Biochemist: The target is the endodeoxyribonuclease RusA from Rhodobacterales, and the binder is an 89-residue minibinder.

Target sequence: MGKVIKFPWPPKGLQPHAKGHWRPKAAATKAYRLTSAWHAQLARLQPDPGVVLDFTFCPPNRLRRDLQNMPGQMKPLIDGIADAMGVDDHGFRCLWPVEFGPVEKGGAVYVEIRGDAQ

Starting binder: QEEYEITKAEFIEDLKAILSGEGDPDNHAFVFMYMMDNYGDPDIFAKIFAKANAEYASSSDSPNEVMRKVVKELAKDDPDLRALLELAQ

Backbone model:
Amino acid sequence: MGKVIKFPWPPKGLQPHAKGHWRPKAAATKAYRLTSAWHAQLARLQPDPGVVLDFTFCPPNRLRRDLQNMPGQMKPLIDGIADAMGVDDHGFRCLWPVEFGPVEKGGAVYVEIRGDAQ
Amino acid sequence: QEEYEITKAEFIEDLKAILSGEGDPDNHAFVFMYMMDNYGDPDIFAKIFAKANAEYASSSDSPNEVMRKVVKELAKDDPDLRALLELAQ
């Protein structure tokens, strides 16, 4: 049984075509990585450089979204998990879902942390 | 009308919990990340979590105590963060 960690929805500054009053994408990327590291640190994950990450995306509203844009927004989250584990994420493997999960207030990204033992 | 969005009242309650060192620490990131999308400067939230991550790694304090102390300490030198915290008053 793998741990499931609930992460915040990625900030709007990471989305394609982010405009308006937003700071550069670099700042939003840094904030999301550090936030994701906080949540992963709270889960007290054991170091595992070959972990499998199984994603579920629960959007914050019913606005139309392109599922294939989600993996690109997850790089800082994945880096945050690696930071919390104290490992390089080069060997991590990701299982991307084929559909969005249910809408959830504020949105959430759920990641099941699984070892590559099977 | 967005029935699934975090309301200002919900944000204020979560912020009060953070300032008193209470509540579910899994809510810390949700409140601050949602505010970053609507009100904030991403650099301030990066500072909060960078300091929290570093201090929690070397501390026996609970996640709630770490976050409370980090937020209050940073507010001393950051008027934008101080204004944000005043929403909880």

Where is the site?

Structural biologist: It covers a target helix running through Ala31, Leu34 and Trp38, the stretch from Lys6 to Lys12, and loops around Asn61 and Lys105. Every structure and effect here is computed by prediction, not measured.

Biochemist: Mutations are in the binder, and the residues they touch are the target's. Take p.Pro25Ile, where the second helix's proline grazes Trp38 and Leu42. How does predicted affinity compare?

Structural biologist: It is higher, and this candidate becomes the current lead. Ile25 packs against Leu42, probably covering that greasy side chain better. Nearby, binder Phe32 reaches target Pro8.

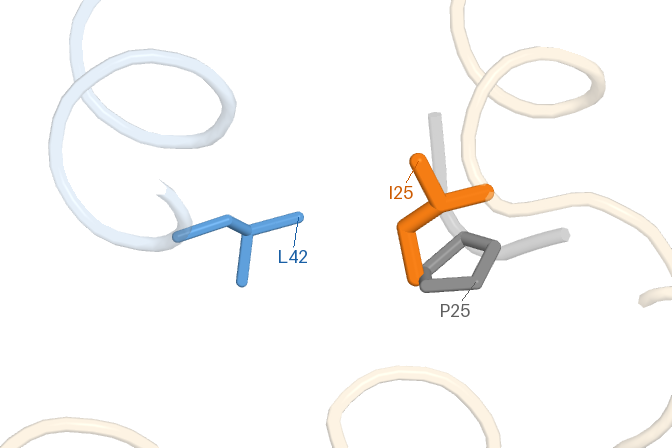
The p.Pro25Ile mutation beside target Leu42, with old side chains gray, new ones orange and target residues blue. The close-ups each come from a single predicted structure, whose polar contacts are dashed; the text follows the consensus of the predictions, so the two can differ.

Biochemist: Consider p.Glu2Pro, p.Met36Arg and p.Asn53Asp. Glu2 brushes Asn61, and Met36 touches Pro11, Ala28 and Ala31. Asn53, in the third helix, hydrogen-bonds to the backbone of Leu34 and Trp38. Gain or loss?

Structural biologist: A large predicted loss, with no reliable placement of the binder. Arginine may resent a nonpolar patch, and aspartate lacks asparagine's hydrogen-bond donor, but neither is tested alone.

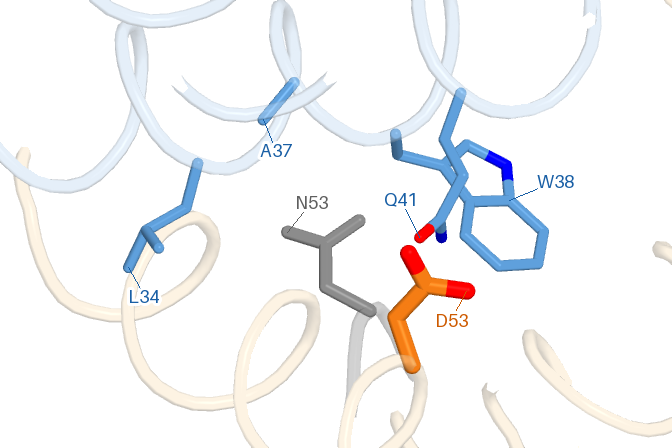
The p.Asn53Asp mutation, overlaid on the earlier pose, with target Leu34, Ala37, Trp38 and Gln41.

Biochemist: What is the net effect of p.Asp26Gln, p.Asp43Tyr and p.Ala46Tyr? Asp26 forms a salt bridge with Lys6, Asp43 skims Ala27, and Ala46 meets Ala31.

Structural biologist: Modelled binding falls sharply. Gln26 loses the charge pairing, and Tyr43 finds no lasting partner. Tyr46 reaches Lys30 and Leu34, but its bulk may displace the third helix.

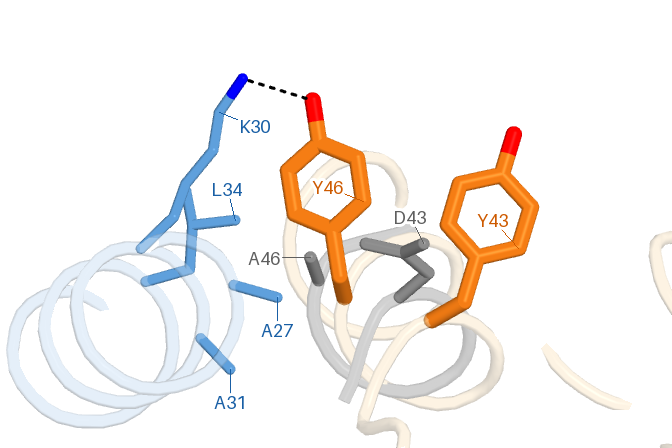
The p.Ala46Tyr and p.Asp43Tyr mutations with target Ala27, Lys30, Ala31 and Leu34.

Biochemist: Does p.Asn53Leu alone strengthen or weaken the grip? Besides its hydrogen bonds, the asparagine rests on Ala37 and Trp38.

Structural biologist: The predicted grip is far weaker. Leucine keeps only the Trp38 contact, and the binder shifts. Its side chain is similar in size but cannot hydrogen-bond, so the amide probably holds the helices in register.

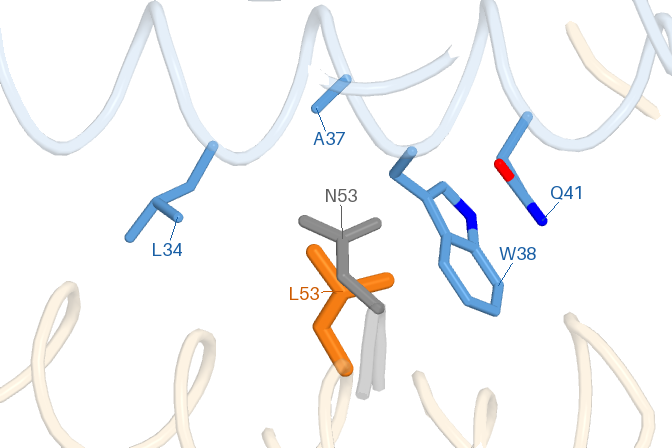
The p.Asn53Leu mutation with target Leu34, Ala37, Trp38 and Gln41.

Biochemist: Imagine p.Tyr4Asp, p.Ala29Ser and p.Asp37Asn. Tyr4, in the N-terminal loop, lies on Pro60 and Val103 through Lys105, its backbone bonding to Gly106. Ala29 touches Pro8, and Asp37 bonds to Lys12's backbone. How does affinity compare?

Structural biologist: It is predicted to be comparable, so the current lead stays. Asp4 touches only Asn61, Ser29 adds a hydrogen bond to His39, and Asn37 preserves the Lys12 bond. Gains and losses may cancel.

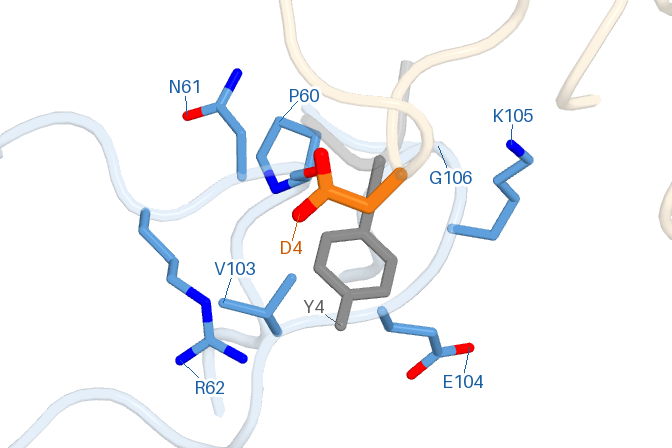
The p.Tyr4Asp mutation with target Pro60 to Arg62 and Val103 to Gly106.

Biochemist: Would p.Glu3Lys, p.Pro42Ala and p.Ala52Ile gain or lose affinity? Glu3 has no regular partner, Pro42 meets Ala27 and Ala28, and Ala52 touches Trp38.

Structural biologist: They are expected to lose heavily, and no trustworthy complex emerges. Isoleucine could crowd Trp38, though the cause is unresolved.

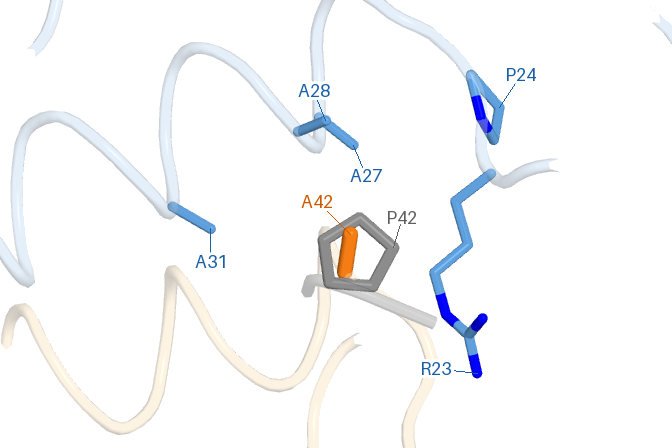
The p.Pro42Ala mutation with target Arg23, Pro24, Ala27, Ala28 and Ala31.

Biochemist: And the net effect of p.Gln1Phe, p.Tyr4Glu and p.Phe49Pro? Gln1 holds nothing, Tyr4 covers its loops, and Phe49 lies against Leu34, Thr35 and Trp38.

Structural biologist: A net loss in predicted binding. Phe1 stays unengaged, Glu4 keeps just the backbone bond, and Pro49 touches only Leu34. Proline may also distort the third helix.

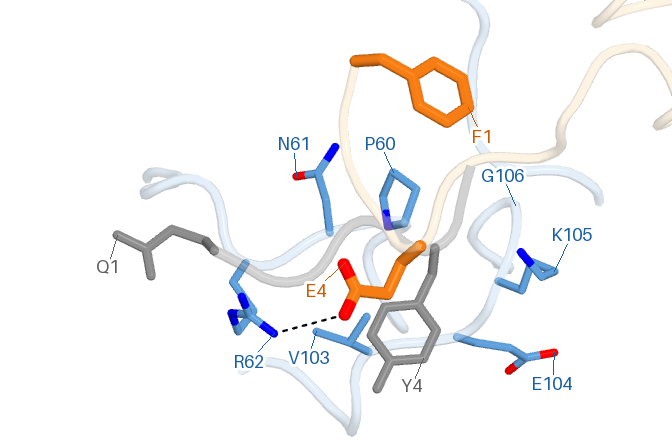
The p.Tyr4Glu and p.Gln1Phe mutations with target Pro60 to Arg62 and Val103 to Gly106.

Biochemist: Phe32, in the second helix, spans target Pro8, Pro11, Ala31, Tyr32 and Thr35. What does p.Phe32Ala do to the grip?

Structural biologist: It weakens it, in the model. Alanine scarcely reaches Thr35, presumably leaving this largely nonpolar patch underfilled.

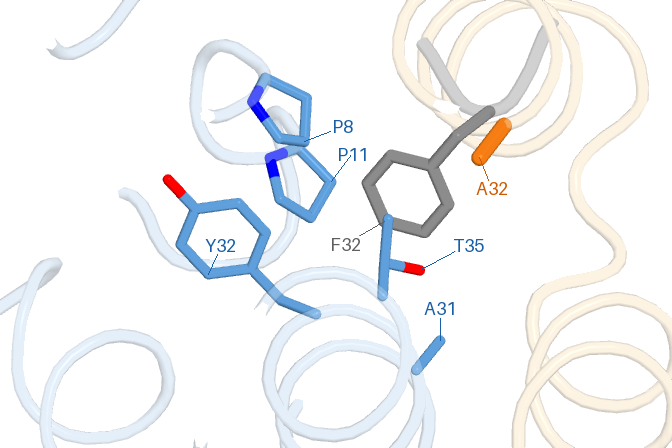
The p.Phe32Ala mutation with target Pro8, Pro11, Ala31, Tyr32 and Thr35.

Biochemist: How does affinity compare if p.Phe32Met replaces the same ring?

Structural biologist: Predicted affinity is lower. Met32 makes no persistent contact, although binder Met33 takes up Pro8, Pro11 and Thr35. Being hydrophobic seems insufficient; shape probably matters too.

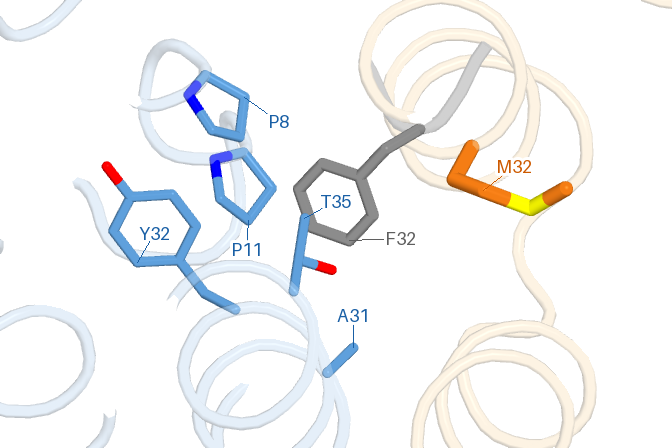
The p.Phe32Met mutation with target Pro8, Pro11, Ala31, Tyr32 and Thr35.

Biochemist: Combine p.Phe32Met with p.Ala52Arg and p.Tyr56Gln. Ala52 adjoins Trp38, while Tyr56 covers Trp38, Gln41 and Leu42 and hydrogen-bonds to Arg44. Gain or loss?

Structural biologist: A severe predicted loss, without a dependable pose. That exceeds the cost of Met32 alone, suggesting that one or both changes beside Trp38 add harm.

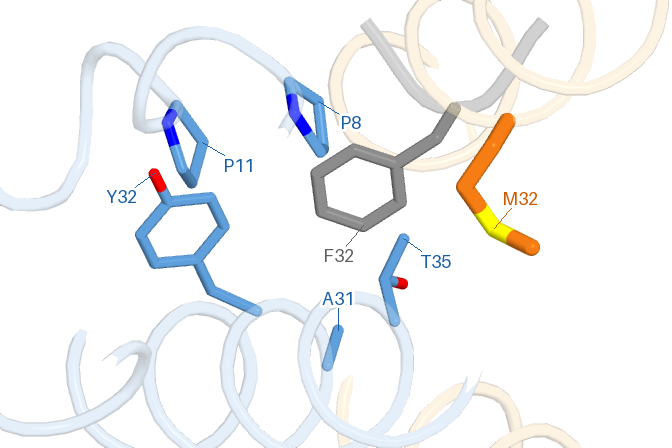
The p.Phe32Met mutation, overlaid on the earlier pose, with target Pro8, Pro11, Ala31, Tyr32 and Thr35.

Biochemist: What is the net effect of p.Tyr4Asp alone, replacing the ring on Pro60 and Val103 through Lys105?

Structural biologist: Computed binding drops. Asp4 keeps the Gly106 bond and pairs with Arg62, which apparently does not repay the lost packing. This suggests Ser29, Asn37 or both compensate in the earlier combination.

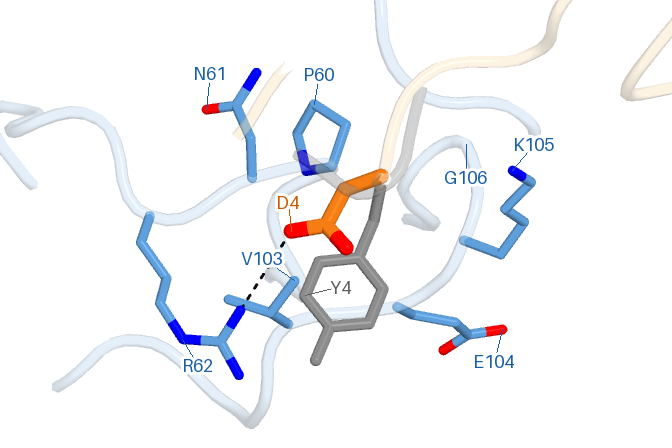
The p.Tyr4Asp mutation with target Pro60 to Arg62 and Val103 to Gly106.

Biochemist: Do p.Ile25Val, p.Ala29Lys and p.Ala46Tyr tighten or loosen the grip? The old residues touch Leu42, Pro8 and Ala31, respectively.

Structural biologist: They are predicted to loosen it. Val25 retains Leu42, and Lys29 bonds to Gly107's backbone but sits near the like-charged Lys6. Tyr46 adds contacts while binder Pro42 loses its own, again hinting at crowding.

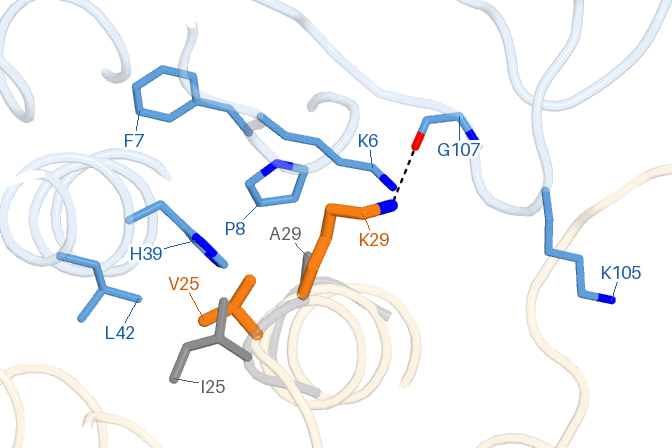
The p.Ala29Lys and p.Ile25Val mutations with target residues including Lys6, Pro8, Leu42 and Gly107.

Biochemist: Picture p.His28Phe, p.Phe32Gln and p.Ala52Glu. His28 hydrogen-bonds to Trp38, Ala52 touches it too, and Phe32 covers the Pro8 patch. How does affinity compare?

Structural biologist: It is predicted to be much lower, with no credible docking. Phenylalanine cannot make histidine's hydrogen bond, and the other mutations put polar groups by nonpolar surfaces. Any could contribute.

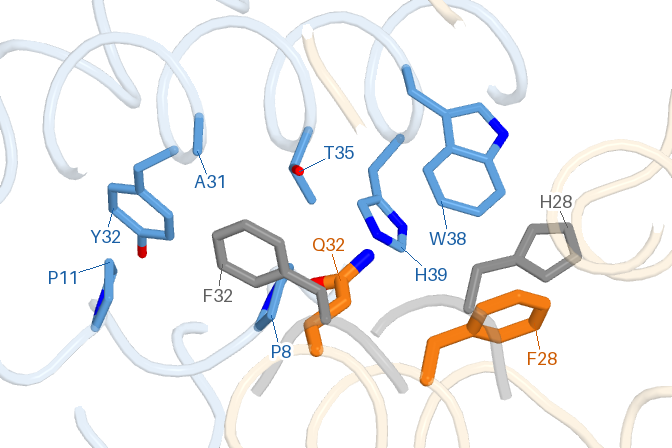
The p.Phe32Gln and p.His28Phe mutations with target residues including Pro8, Pro11, Thr35 and Trp38.

Biochemist: Are p.Tyr4Phe, p.Ala29Asp and p.Ala52Glu likely to gain or lose? The originals meet the Lys105 loop, Pro8 and Trp38, respectively.

Structural biologist: Expect a large loss. Phe4 keeps most of the packing and Asp29 bonds to His39, but Glu52 leaves Trp38. Binder His28 also loses its Trp38 bond, and Asp26 its Lys6 bridge. Every candidate enlarging position 52 fares badly, though always with other mutations.

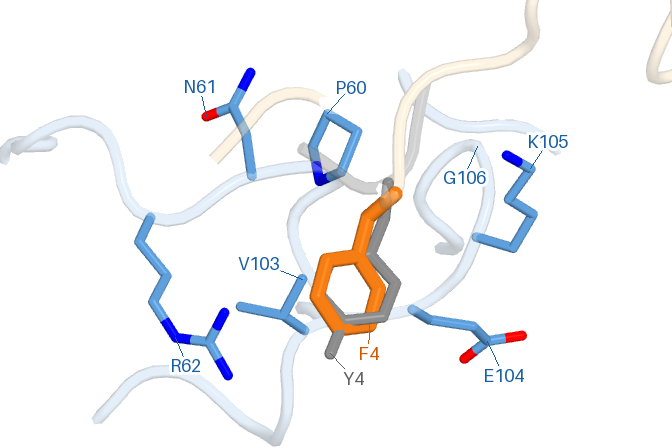
The p.Tyr4Phe mutation with target Pro60 to Arg62 and Val103 to Gly106.

Biochemist: What is the net effect of p.Tyr4Gly, p.Ile25Leu and p.Ala29Arg? Tyr4 lies along the Lys105 loop, Ile25 on Leu42, and Ala29 on Pro8.

Structural biologist: A predicted gain, making this the current lead. Gly4 keeps the Gly106 backbone bond and Leu25 keeps Leu42. Arg29 lies along Lys6, Phe7 and Pro8, bonds to Gly107's backbone and forms a salt bridge with Glu104, which Lys29 lacks. That may offset repulsion from Lys6, while binder Glu5 newly pairs with Lys12. No single mutation can take the credit.

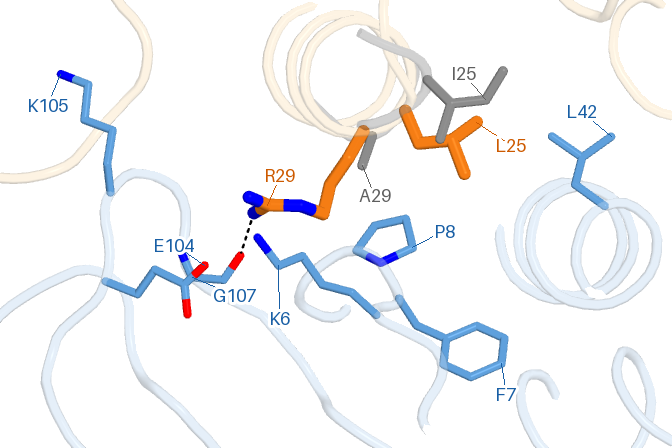
The p.Ala29Arg and p.Ile25Leu mutations with target Lys6, Phe7, Pro8, Leu42, Glu104, Lys105 and Gly107.

Biochemist: How do p.Phe32Leu, p.Asp37Asn and p.Phe49Met affect the grip? Phe32 covers its patch, Asp37 now just touches Lys12, and Phe49 meets Leu34, Thr35 and Trp38.

Structural biologist: They strengthen the modelled grip, and all carry into the current lead. Leu32 contacts Thr35 and Trp38, while binder Met36 spreads onto Pro8, Tyr32 and Thr35. Asn37 touches Pro11 and bonds to Lys12's backbone, and Met49 retains Leu34 and Trp38. Collective repacking may explain why losing the ring at 32 is tolerated here.

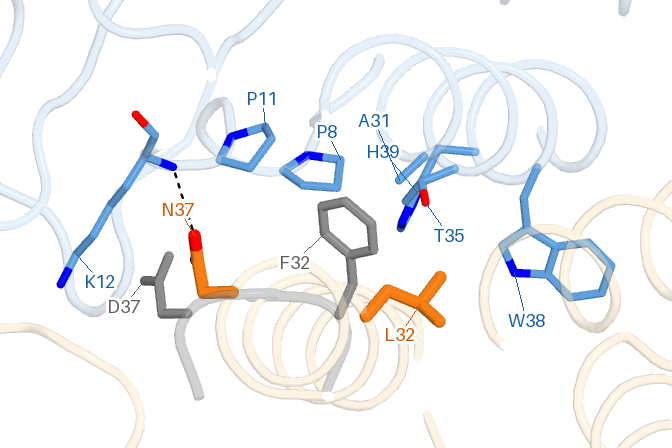
The p.Phe32Leu and p.Asp37Asn mutations with target residues including Pro8, Pro11, Lys12, Thr35 and Trp38.

Biochemist: Glu10, in the first helix, forms a salt bridge with Lys105. How does affinity compare with p.Glu10Asp?

Structural biologist: Predicted affinity is roughly unchanged, so Glu10 stays. Aspartate keeps the bridge, suggesting charge matters more than length.

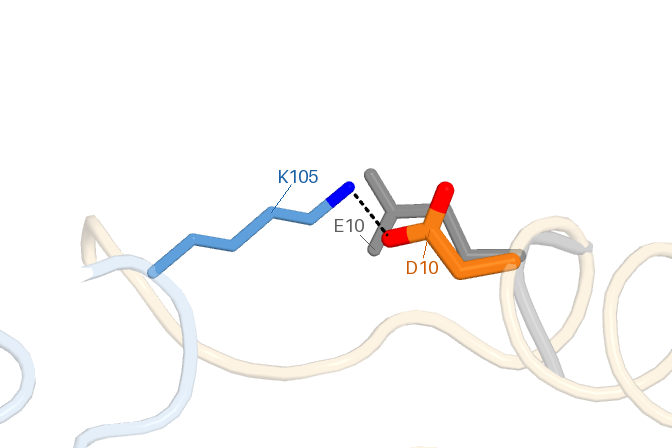
The p.Glu10Asp mutation with target Lys105.

Biochemist: Which design is best overall?

Structural biologist: The one with p.Tyr4Gly, p.Pro25Leu, p.Ala29Arg, p.Phe32Leu, p.Asp37Asn and p.Phe49Met. Its interface is confidently modelled, and its predicted binding is far better than the starting binder's.

Final binder: QEEGEITKAEFIEDLKAILSGEGDLDNHRFVLMYMMNNYGDPDIFAKIMAKANAEYASSSDSPNEVMRKVVKELAKDDPDLRALLELAQ

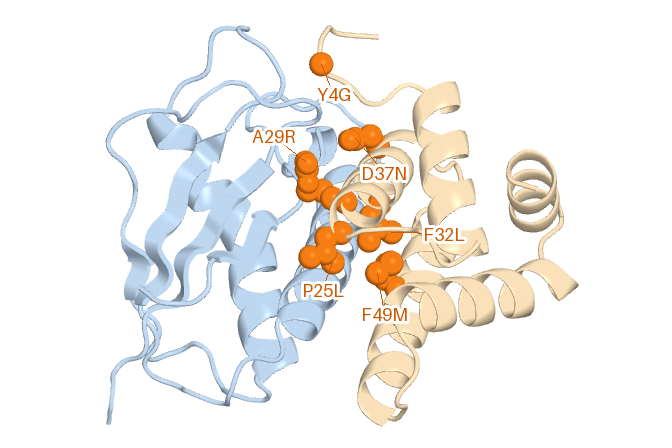
The whole final complex, with the target pale blue, the binder pale orange and side chains differing from the start as orange spheres.

Biochemist: What does this target want from a binder?

Structural biologist: The predictions favor enclosing target Trp38 with binder His28, Leu32, Met49, a small Ala52, Tyr56, Pro63, Val66 and Met67, and keeping Asn53's amide against the target helix backbone. They favor isoleucine or leucine at 25 for target Leu42, and well-fitted nonpolar coverage of the target's Pro8 patch, from Phe32 or a repacked Met36.

Around the rim, the best design pairs binder acids at 5, 10 and 26 with target lysines, Arg29 with target Glu104, and the backbones of Gly4 and target Gly106, while Asn37 bonds to the backbone of target Lys12.

The predictions disfavor Leu53, Ala32, Met32 and Asp4 as lone mutations. On weaker evidence from combinations, they also argue against bulk at 46 or 52, proline at 49 and charge at 36 or 53.